# Refining a minibinder against ribosomal RNA small subunit methyltransferase D

The target is ribosomal RNA small subunit methyltransferase D from Gammaproteobacteria.

Target sequence: MARKTETKLTHAPQHVKIIGGQWRGTKLPVMLKPHLRPTASRTRETLFNWLHASIAGSLCLDMFAGSGVLGFEAVSRGARAATLIDNDAQVVAQLRQQAARLNTEAITIMHMNAVQYLSQTQLQYDTIFIDPPFHNHDLAQLLEQLIKSPCLKRNTQIYLEAPSGSLPQQLPVGLDWRRQSQAGAVEYGLLST

Starting binder sequence: MVTFREVLDAIRRGDLAEARRLYREFRASGGASDDDENQNKANELRVLLLAHAFRDRERRRRQ

The predicted pose of the binder on its target:
Amino acid sequence: MARKTETKLTHAPQHVKIIGGQWRGTKLPVMLKPHLRPTASRTRETLFNWLHASIAGSLCLDMFAGSGVLGFEAVSRGARAATLIDNDAQVVAQLRQQAARLNTEAITIMHMNAVQYLSQTQLQYDTIFIDPPFHNHDLAQLLEQLIKSPCLKRNTQIYLEAPSGSLPQQLPVGLDWRRQSQAGAVEYGLLST
Amino acid sequence: MVTFREVLDAIRRGDLAEARRLYREFRASGGASDDDENQNKANELRVLLLAHAFRDRERRRRQ
Repeated sequence: MARKTETKLTHAPQHVKIIGGQWRGTKLPVMLKPHLRPTASRTRETLFNWLHASIAGSLCLDMFAGSGVLGFEAVSRGARAATLIDNDAQVVAQLRQQAARLNTEAITIMHMNAVQYLSQTQLQYDTIFIDPPFHNHDLAQLLEQLIKSPCLKRNTQIYLEAPSGSLPQQLPVGLDWRRQSQAGAVEYGLLST
Repeated sequence: MVTFREVLDAIRRGDLAEARRLYREFRASGGASDDDENQNKANELRVLLLAHAFRDRERRRRQ
């Protein structure tokens, strides 16, 4: 059993549920880690409503996968494939377990640093999810690194999520806001090239 | 032995049948190595193949 040891001094493990598509209702475990919170289900509903016309057949990148819920939801709703990046080995192991349990070849999990991936990838993506951990992330710098990477193409859509007040006010040349919203302590939106 | 670059070059030429053949050989010979770097290389090639196969189907559908 992969999770036979229970952590007695923490809250019970949380989970998130895939909302739509072929895996609707599937629960994904969420690790209890400092400053790690999964995207709320209402925010995910809004995001995938925004992506409704474009998600089918798309190639998606989840740069800070965590529970993987954004990447898994995308494939559940008809994305062609999703690449899920996380630099934490325990997170990667859990992501691989979930992809195996869903018996899917459309989810690819890579154990590496997200910025390093941007510098090395030979892929262009239709949709990129950027939901980094709280604190010490310079979102403006991350977007600068993204715009210089080979992974953007015409009409790439980029989801960005951050604590309220933390979304960049000035964007690199070549990116524009298409959607923005707020849910409690979190701001989020879609950029496009 | 088939290298990462040989598979990548076939994908970039659009020769997807050859690229899949080379990918299988890459997996069989060197991609069976179990370190993260080799797994990431194999995974990158697989995603590239998926992406190019999908785009080729889209082009044909629109014609």

All structures and outcomes here come from computation, not from measurement.

## Step 1: N43G

N43G is expected to help. The binder's N43, in helix 3, rests against target T108 and M110, which glycine only grazes. Meanwhile, binder Q39 gains a hydrogen bond to target R96, and binder R46 gains one to the backbone of target I107. Removing the side chain may let its neighbors settle more comfortably. This variant becomes the working design.

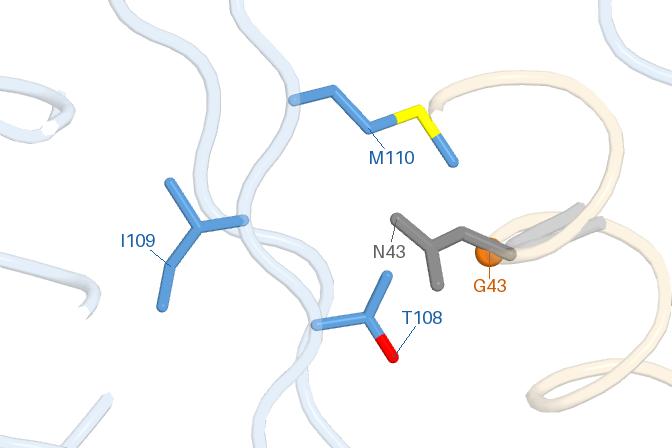
N43G beside target T108, I109 and M110, with the old side chain in gray, the new residue in orange and the target's residues in blue. In every panel, a dashed line is a polar contact in that particular model; the text goes by what most predictions agree on, which may be fewer bonds.

## Step 2: E44G

E44G is a predicted gain and is kept. The binder gives up glutamate's hydrogen bonds to target Y117, T121 and the Q122 backbone, and the pose shifts, taking helix 1 off target Q122. In exchange, target R96 gains a salt bridge with binder D36 and a hydrogen bond with binder N40. These new contacts may compensate for the old ones in this sequence.

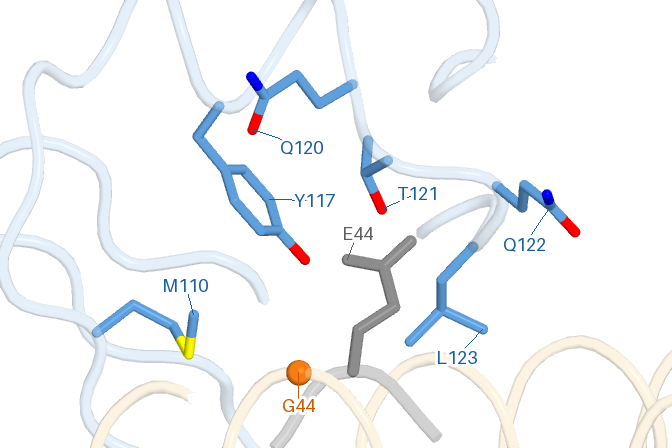
E44G with target M110, Y117, T121, Q122 and L123.

## Step 3: R46K + A51V + F54D

The calculation disfavors R46K + A51V + F54D. In a shifted pose, binder K46 hydrogen-bonds to target T108, where arginine only packed. Binder position 51 moves from target Q122 and L123 to L59, and position 54 trades packing against target L59 and R80 for a salt bridge with R80. Binder N40 loses its contacts with target R96 and H111. No single replacement can be blamed, and the working design stands.

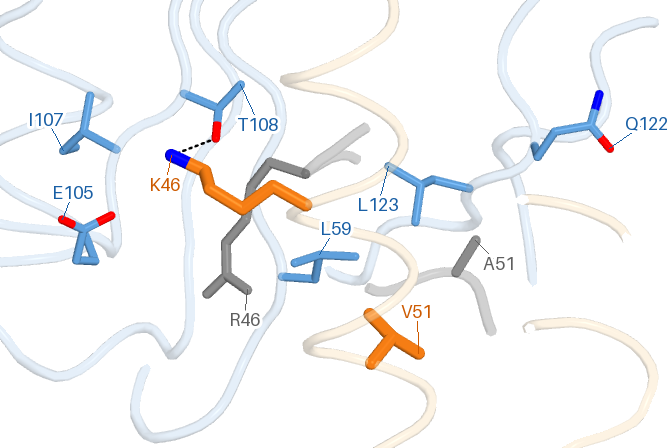
R46K and A51V with target L59, E105, T108, Q122 and L123.

## Step 4: A51W

A51W is predicted to weaken binding and is dropped. Tryptophan lies against target Q122 and L123 just as alanine does, while nearby binder L48 loses touch with target Q122. The large ring may crowd its neighbor without reaching a new partner.

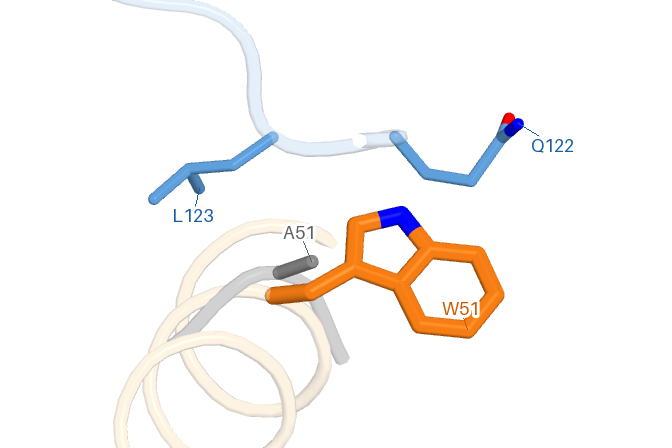
A51W next to target Q122 and L123.

## Step 5: G44E + R46K + F54D

With G44E + R46K + F54D, predicted binding is essentially unchanged. Binder E44 hydrogen-bonds to target T121 and the Q122 backbone, and helix 1 returns to target Q122 as the pose shifts. Binder K46 and D54 form salt bridges with target E105 and R80, respectively. However, binder D36, Q39 and N40 lose contacts with target R96, which may cancel the benefit. None of the replacements is kept.

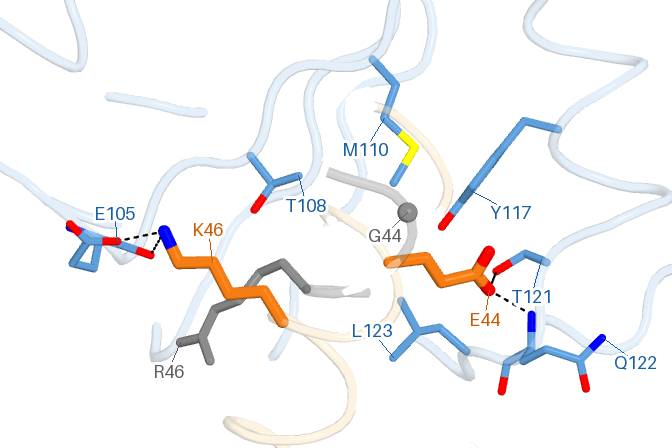
G44E and R46K with target E105, T108, T121, Q122 and L123.

## Step 6: Q39I + G44E + A51V

Q39I + G44E + A51V is predicted to strengthen binding. Binder I39 only brushes target R96, where glutamine packed, and binder D36 and N40 release that arginine as the pose shifts. Binder E44 recovers its hydrogen bonds to target Y117, T121 and the Q122 backbone, and helix 1 rejoins target Q122. Binder V51 meets target L59, a natural hydrophobic pairing.

V51 and E44 appear in steps 3 and 5, respectively, without a net gain, so the benefit may depend on context and cannot be assigned to one replacement. All three enter the working design.

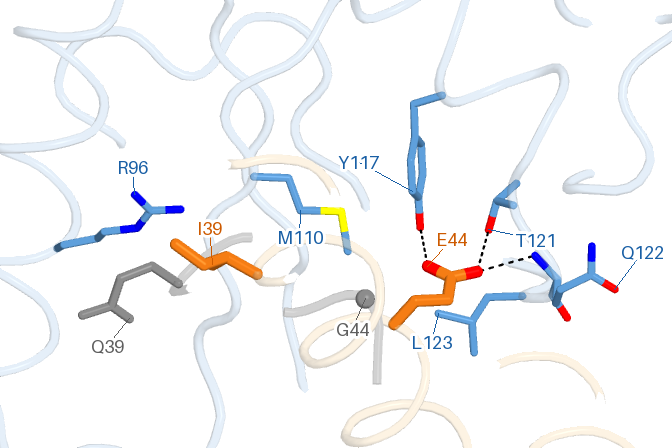
G44E and Q39I with target R96, Y117, T121 and Q122.

## Step 7: F54D

On its own, F54D is favored by the calculation. The binder's phenylalanine leans against target R80, whereas aspartate forms a salt bridge with it. With no other contact changing, the pairing of opposite charges is the likely reason. D54 is carried forward.

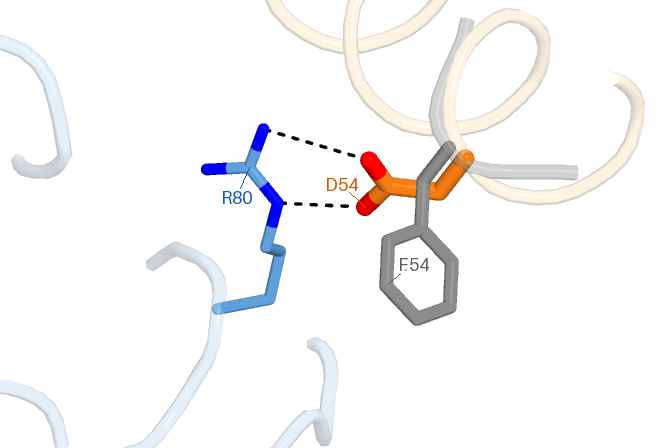
F54D beside target R80.

## Step 8: L50Y

L50Y brings a large predicted loss, so leucine stays. Both side chains lie against target R80. With tyrosine, binder R46 gains a hydrogen bond to the backbone of target I107, but binder E44 loses its hydrogen bond and packing with target Y117. The bulkier ring may disturb how helix 3 sits.

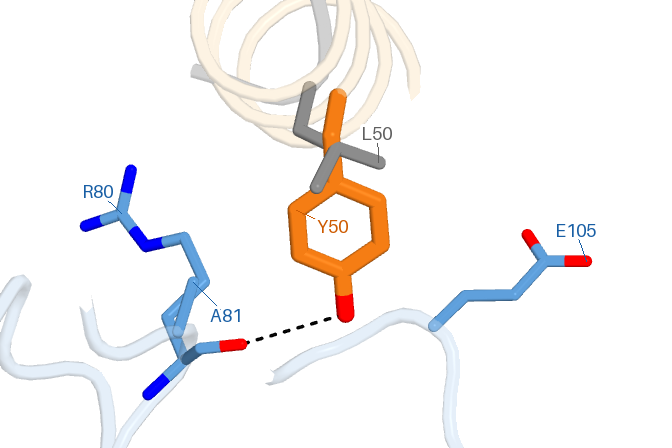
L50Y with target R80, A81 and E105.

## Step 9: R46H

R46H leaves predicted binding about the same. Histidine keeps arginine's hydrogen bond to the backbone of target E105, suggesting that this contact does not need a long, charged side chain. The working design retains R46.

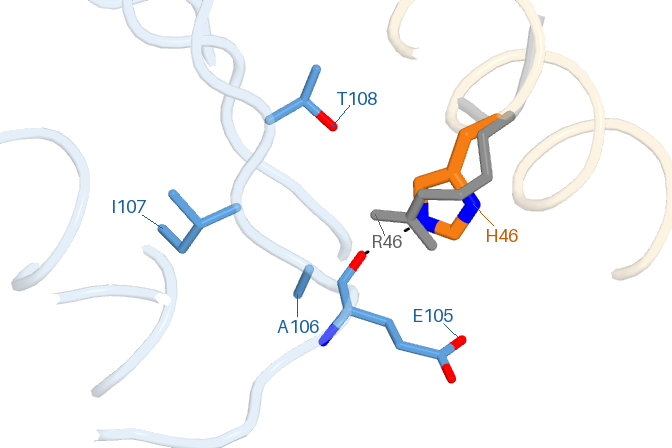
R46H alongside target E105 through T108.

## Step 10: N38P

N38P is expected to hurt substantially and is discarded. Binder N38 has no lasting contact with the target, and proline only skims target H111, M112 and Q116. Binder I39 gains packing against target M112, Y117 and Q120, but binder D36 and N40 lose their hydrogen bonds to target H111. Proline lacks the backbone NH used in helical hydrogen bonding, so it may distort this part of helix 3.

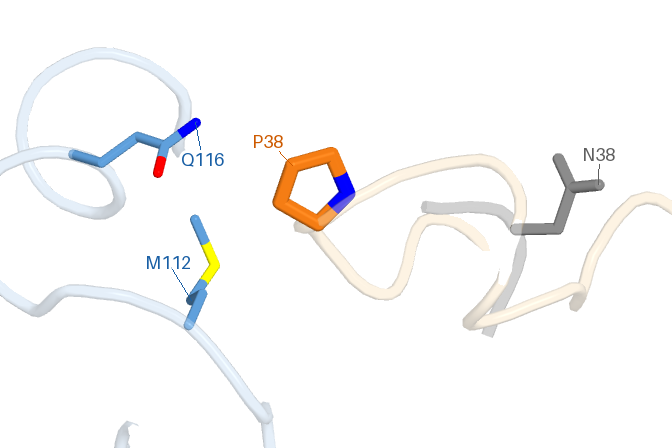
N38P near target M112 and Q116, with the old binder laid onto the new pose.

## Step 11: N40D + V47L + D54W

Predicted binding is sharply reduced by N40D + V47L + D54W. Binder D40 gains a salt bridge with target R96 but leaves target M112. Binder L47 lacks valine's contact with target T108, and binder W54 merely rests against target R80, without a salt bridge. Binder F4 and E44 also lose target Q122 and Y117, respectively. Step 7 suggests that the missing salt bridge contributes, but the effects cannot be separated here. The set is not adopted.

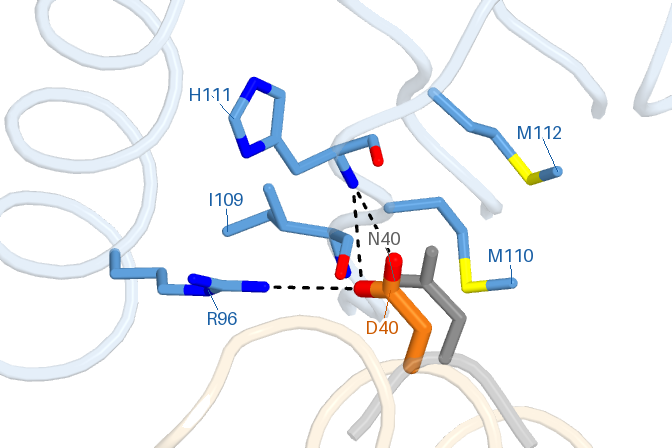
N40D with target R96, M110, H111 and M112.

## Step 12: R46K

R46K is roughly neutral in the calculation. Lysine preserves the hydrogen bond to the backbone of target E105 and adds one to target T108. The extra bond may do little more than replace one to water. The working design keeps arginine.

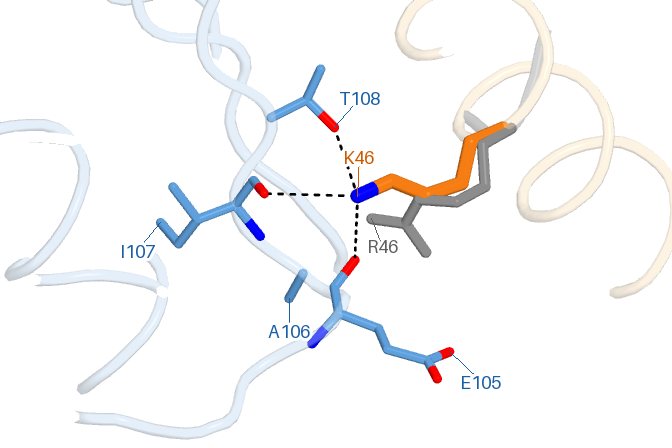
R46K alongside target E105 through T108.

## Step 13: F4L

F4L is predicted to weaken binding greatly. Binder F4, in helix 1, sits against target Q122, while leucine makes no sustained contact. The ring may provide needed reach or support the binder's fold, although the lost contact alone does not explain so large an effect. F4 stays.

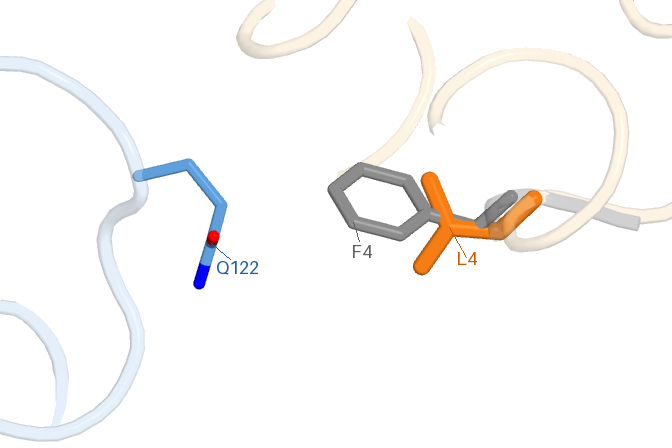
F4L near target Q122.

## Step 14: D34G + K41Q + R46K

D34G + K41Q + R46K is expected to make little difference. Binder positions 34, in a loop, and 41, in helix 3, have no stable target partner before or after. Binder K46 again bonds to target T108 and the E105 backbone, as in step 12. The working design is left as it is.

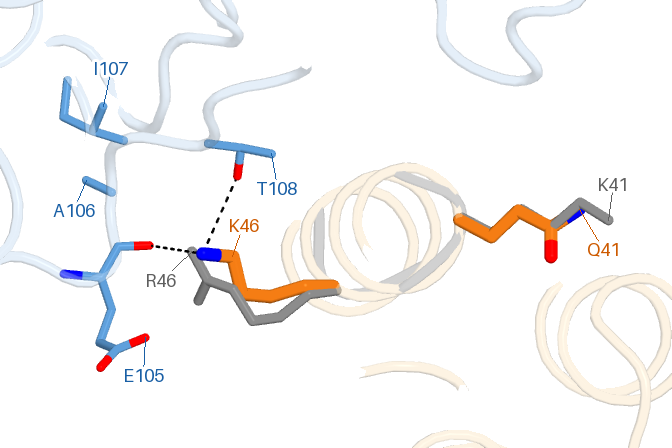
R46K and K41Q with target E105 through T108.

## Step 15: D56A

D56A gives neither a clear predicted gain nor a loss. Neither side chain engages the target from this site late in the binder's helix 3, which probably makes the charge dispensable. The replacement is not kept.

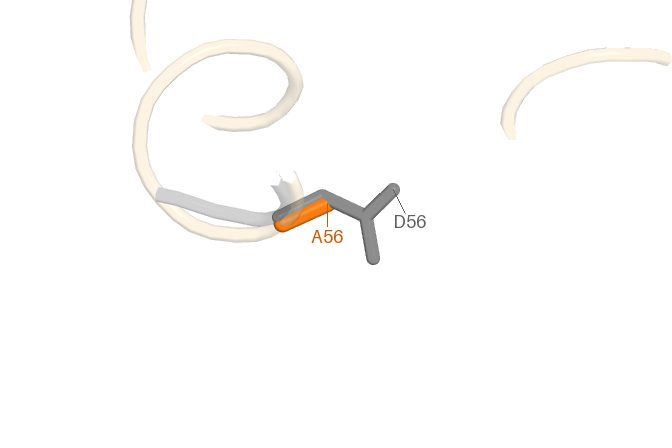
D56A, with no target residue close enough to draw.

## Step 16: D54K

D54K is disfavored by the calculation. Lysine still touches target R80, but places a positive charge where aspartate made a salt bridge. The likely repulsion fits the preference seen in step 7, and the working design keeps D54.

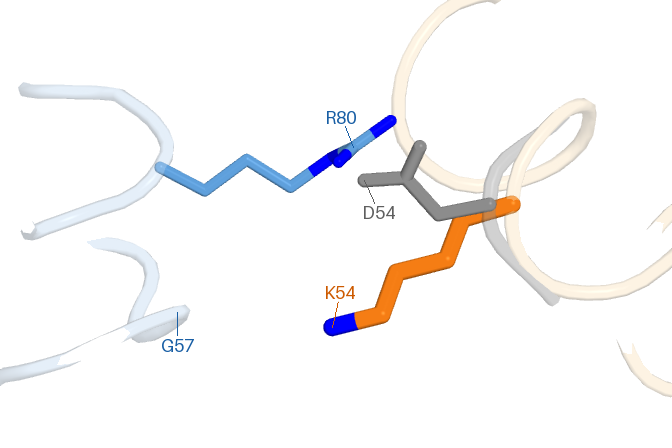
D54K with target G57 and R80.

## Step 17: D34G

With D34G alone, predicted binding is about unchanged. Neither aspartate nor glycine holds on to the target from this binder loop, in agreement with step 14. The replacement is not carried forward.

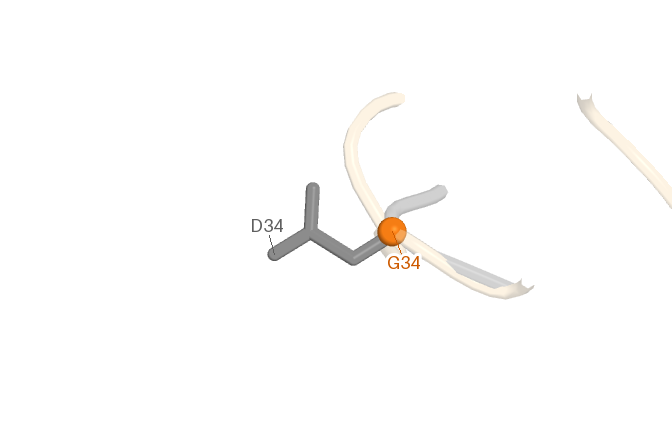
D34G, with no target residue close enough to draw.

## The final design

The best design is the one from step 7, which differs from the start by Q39I + N43G + A51V + F54D. Its predicted binding is greatly improved, and its interface is modelled with confidence.

Final binder sequence: MVTFREVLDAIRRGDLAEARRLYREFRASGGASDDDENINKAGELRVLLLVHADRDRERRRRQ

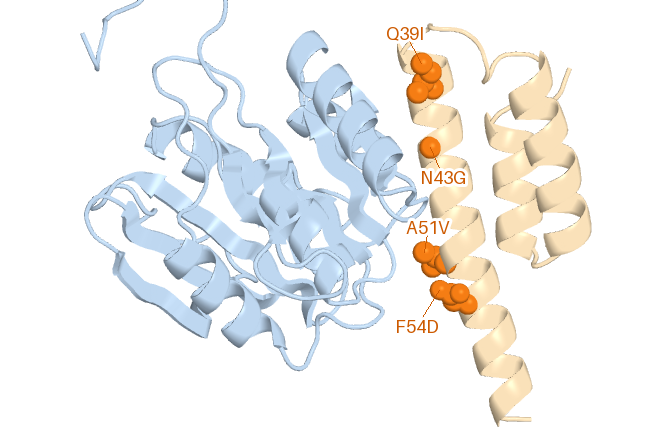
The whole final complex, with the target pale blue, the binder pale orange and the side chains that differ from the start as orange spheres.

## What this target wants from a binder

The predictions favor a helix 3 with polar anchors flanking an aliphatic patch. Binder D36 and N40 hydrogen-bond to target H111, and binder E44 to target Y117, T121 and the Q122 backbone, although G44 is favored in an earlier sequence with a different pose. Binder V47, L48 and V51 together cover target L59, T108, Q122 and L123. At target R80, the favored binder residues are leucine at 50 and aspartate at 54.

From helix 1, the binder's aromatic F4, aliphatic L8 and hydrogen-bonding R12 meet target Q122. Glycine is preferred over asparagine at binder position 43, while position 46 accepts arginine, lysine or histidine. Positions 34, 41 and 56 tolerate the replacements tried.

The predictions argue against proline at binder position 38, bulky aromatics at 50 or 51, leucine in place of F4, and a positive charge at 54 facing target R80.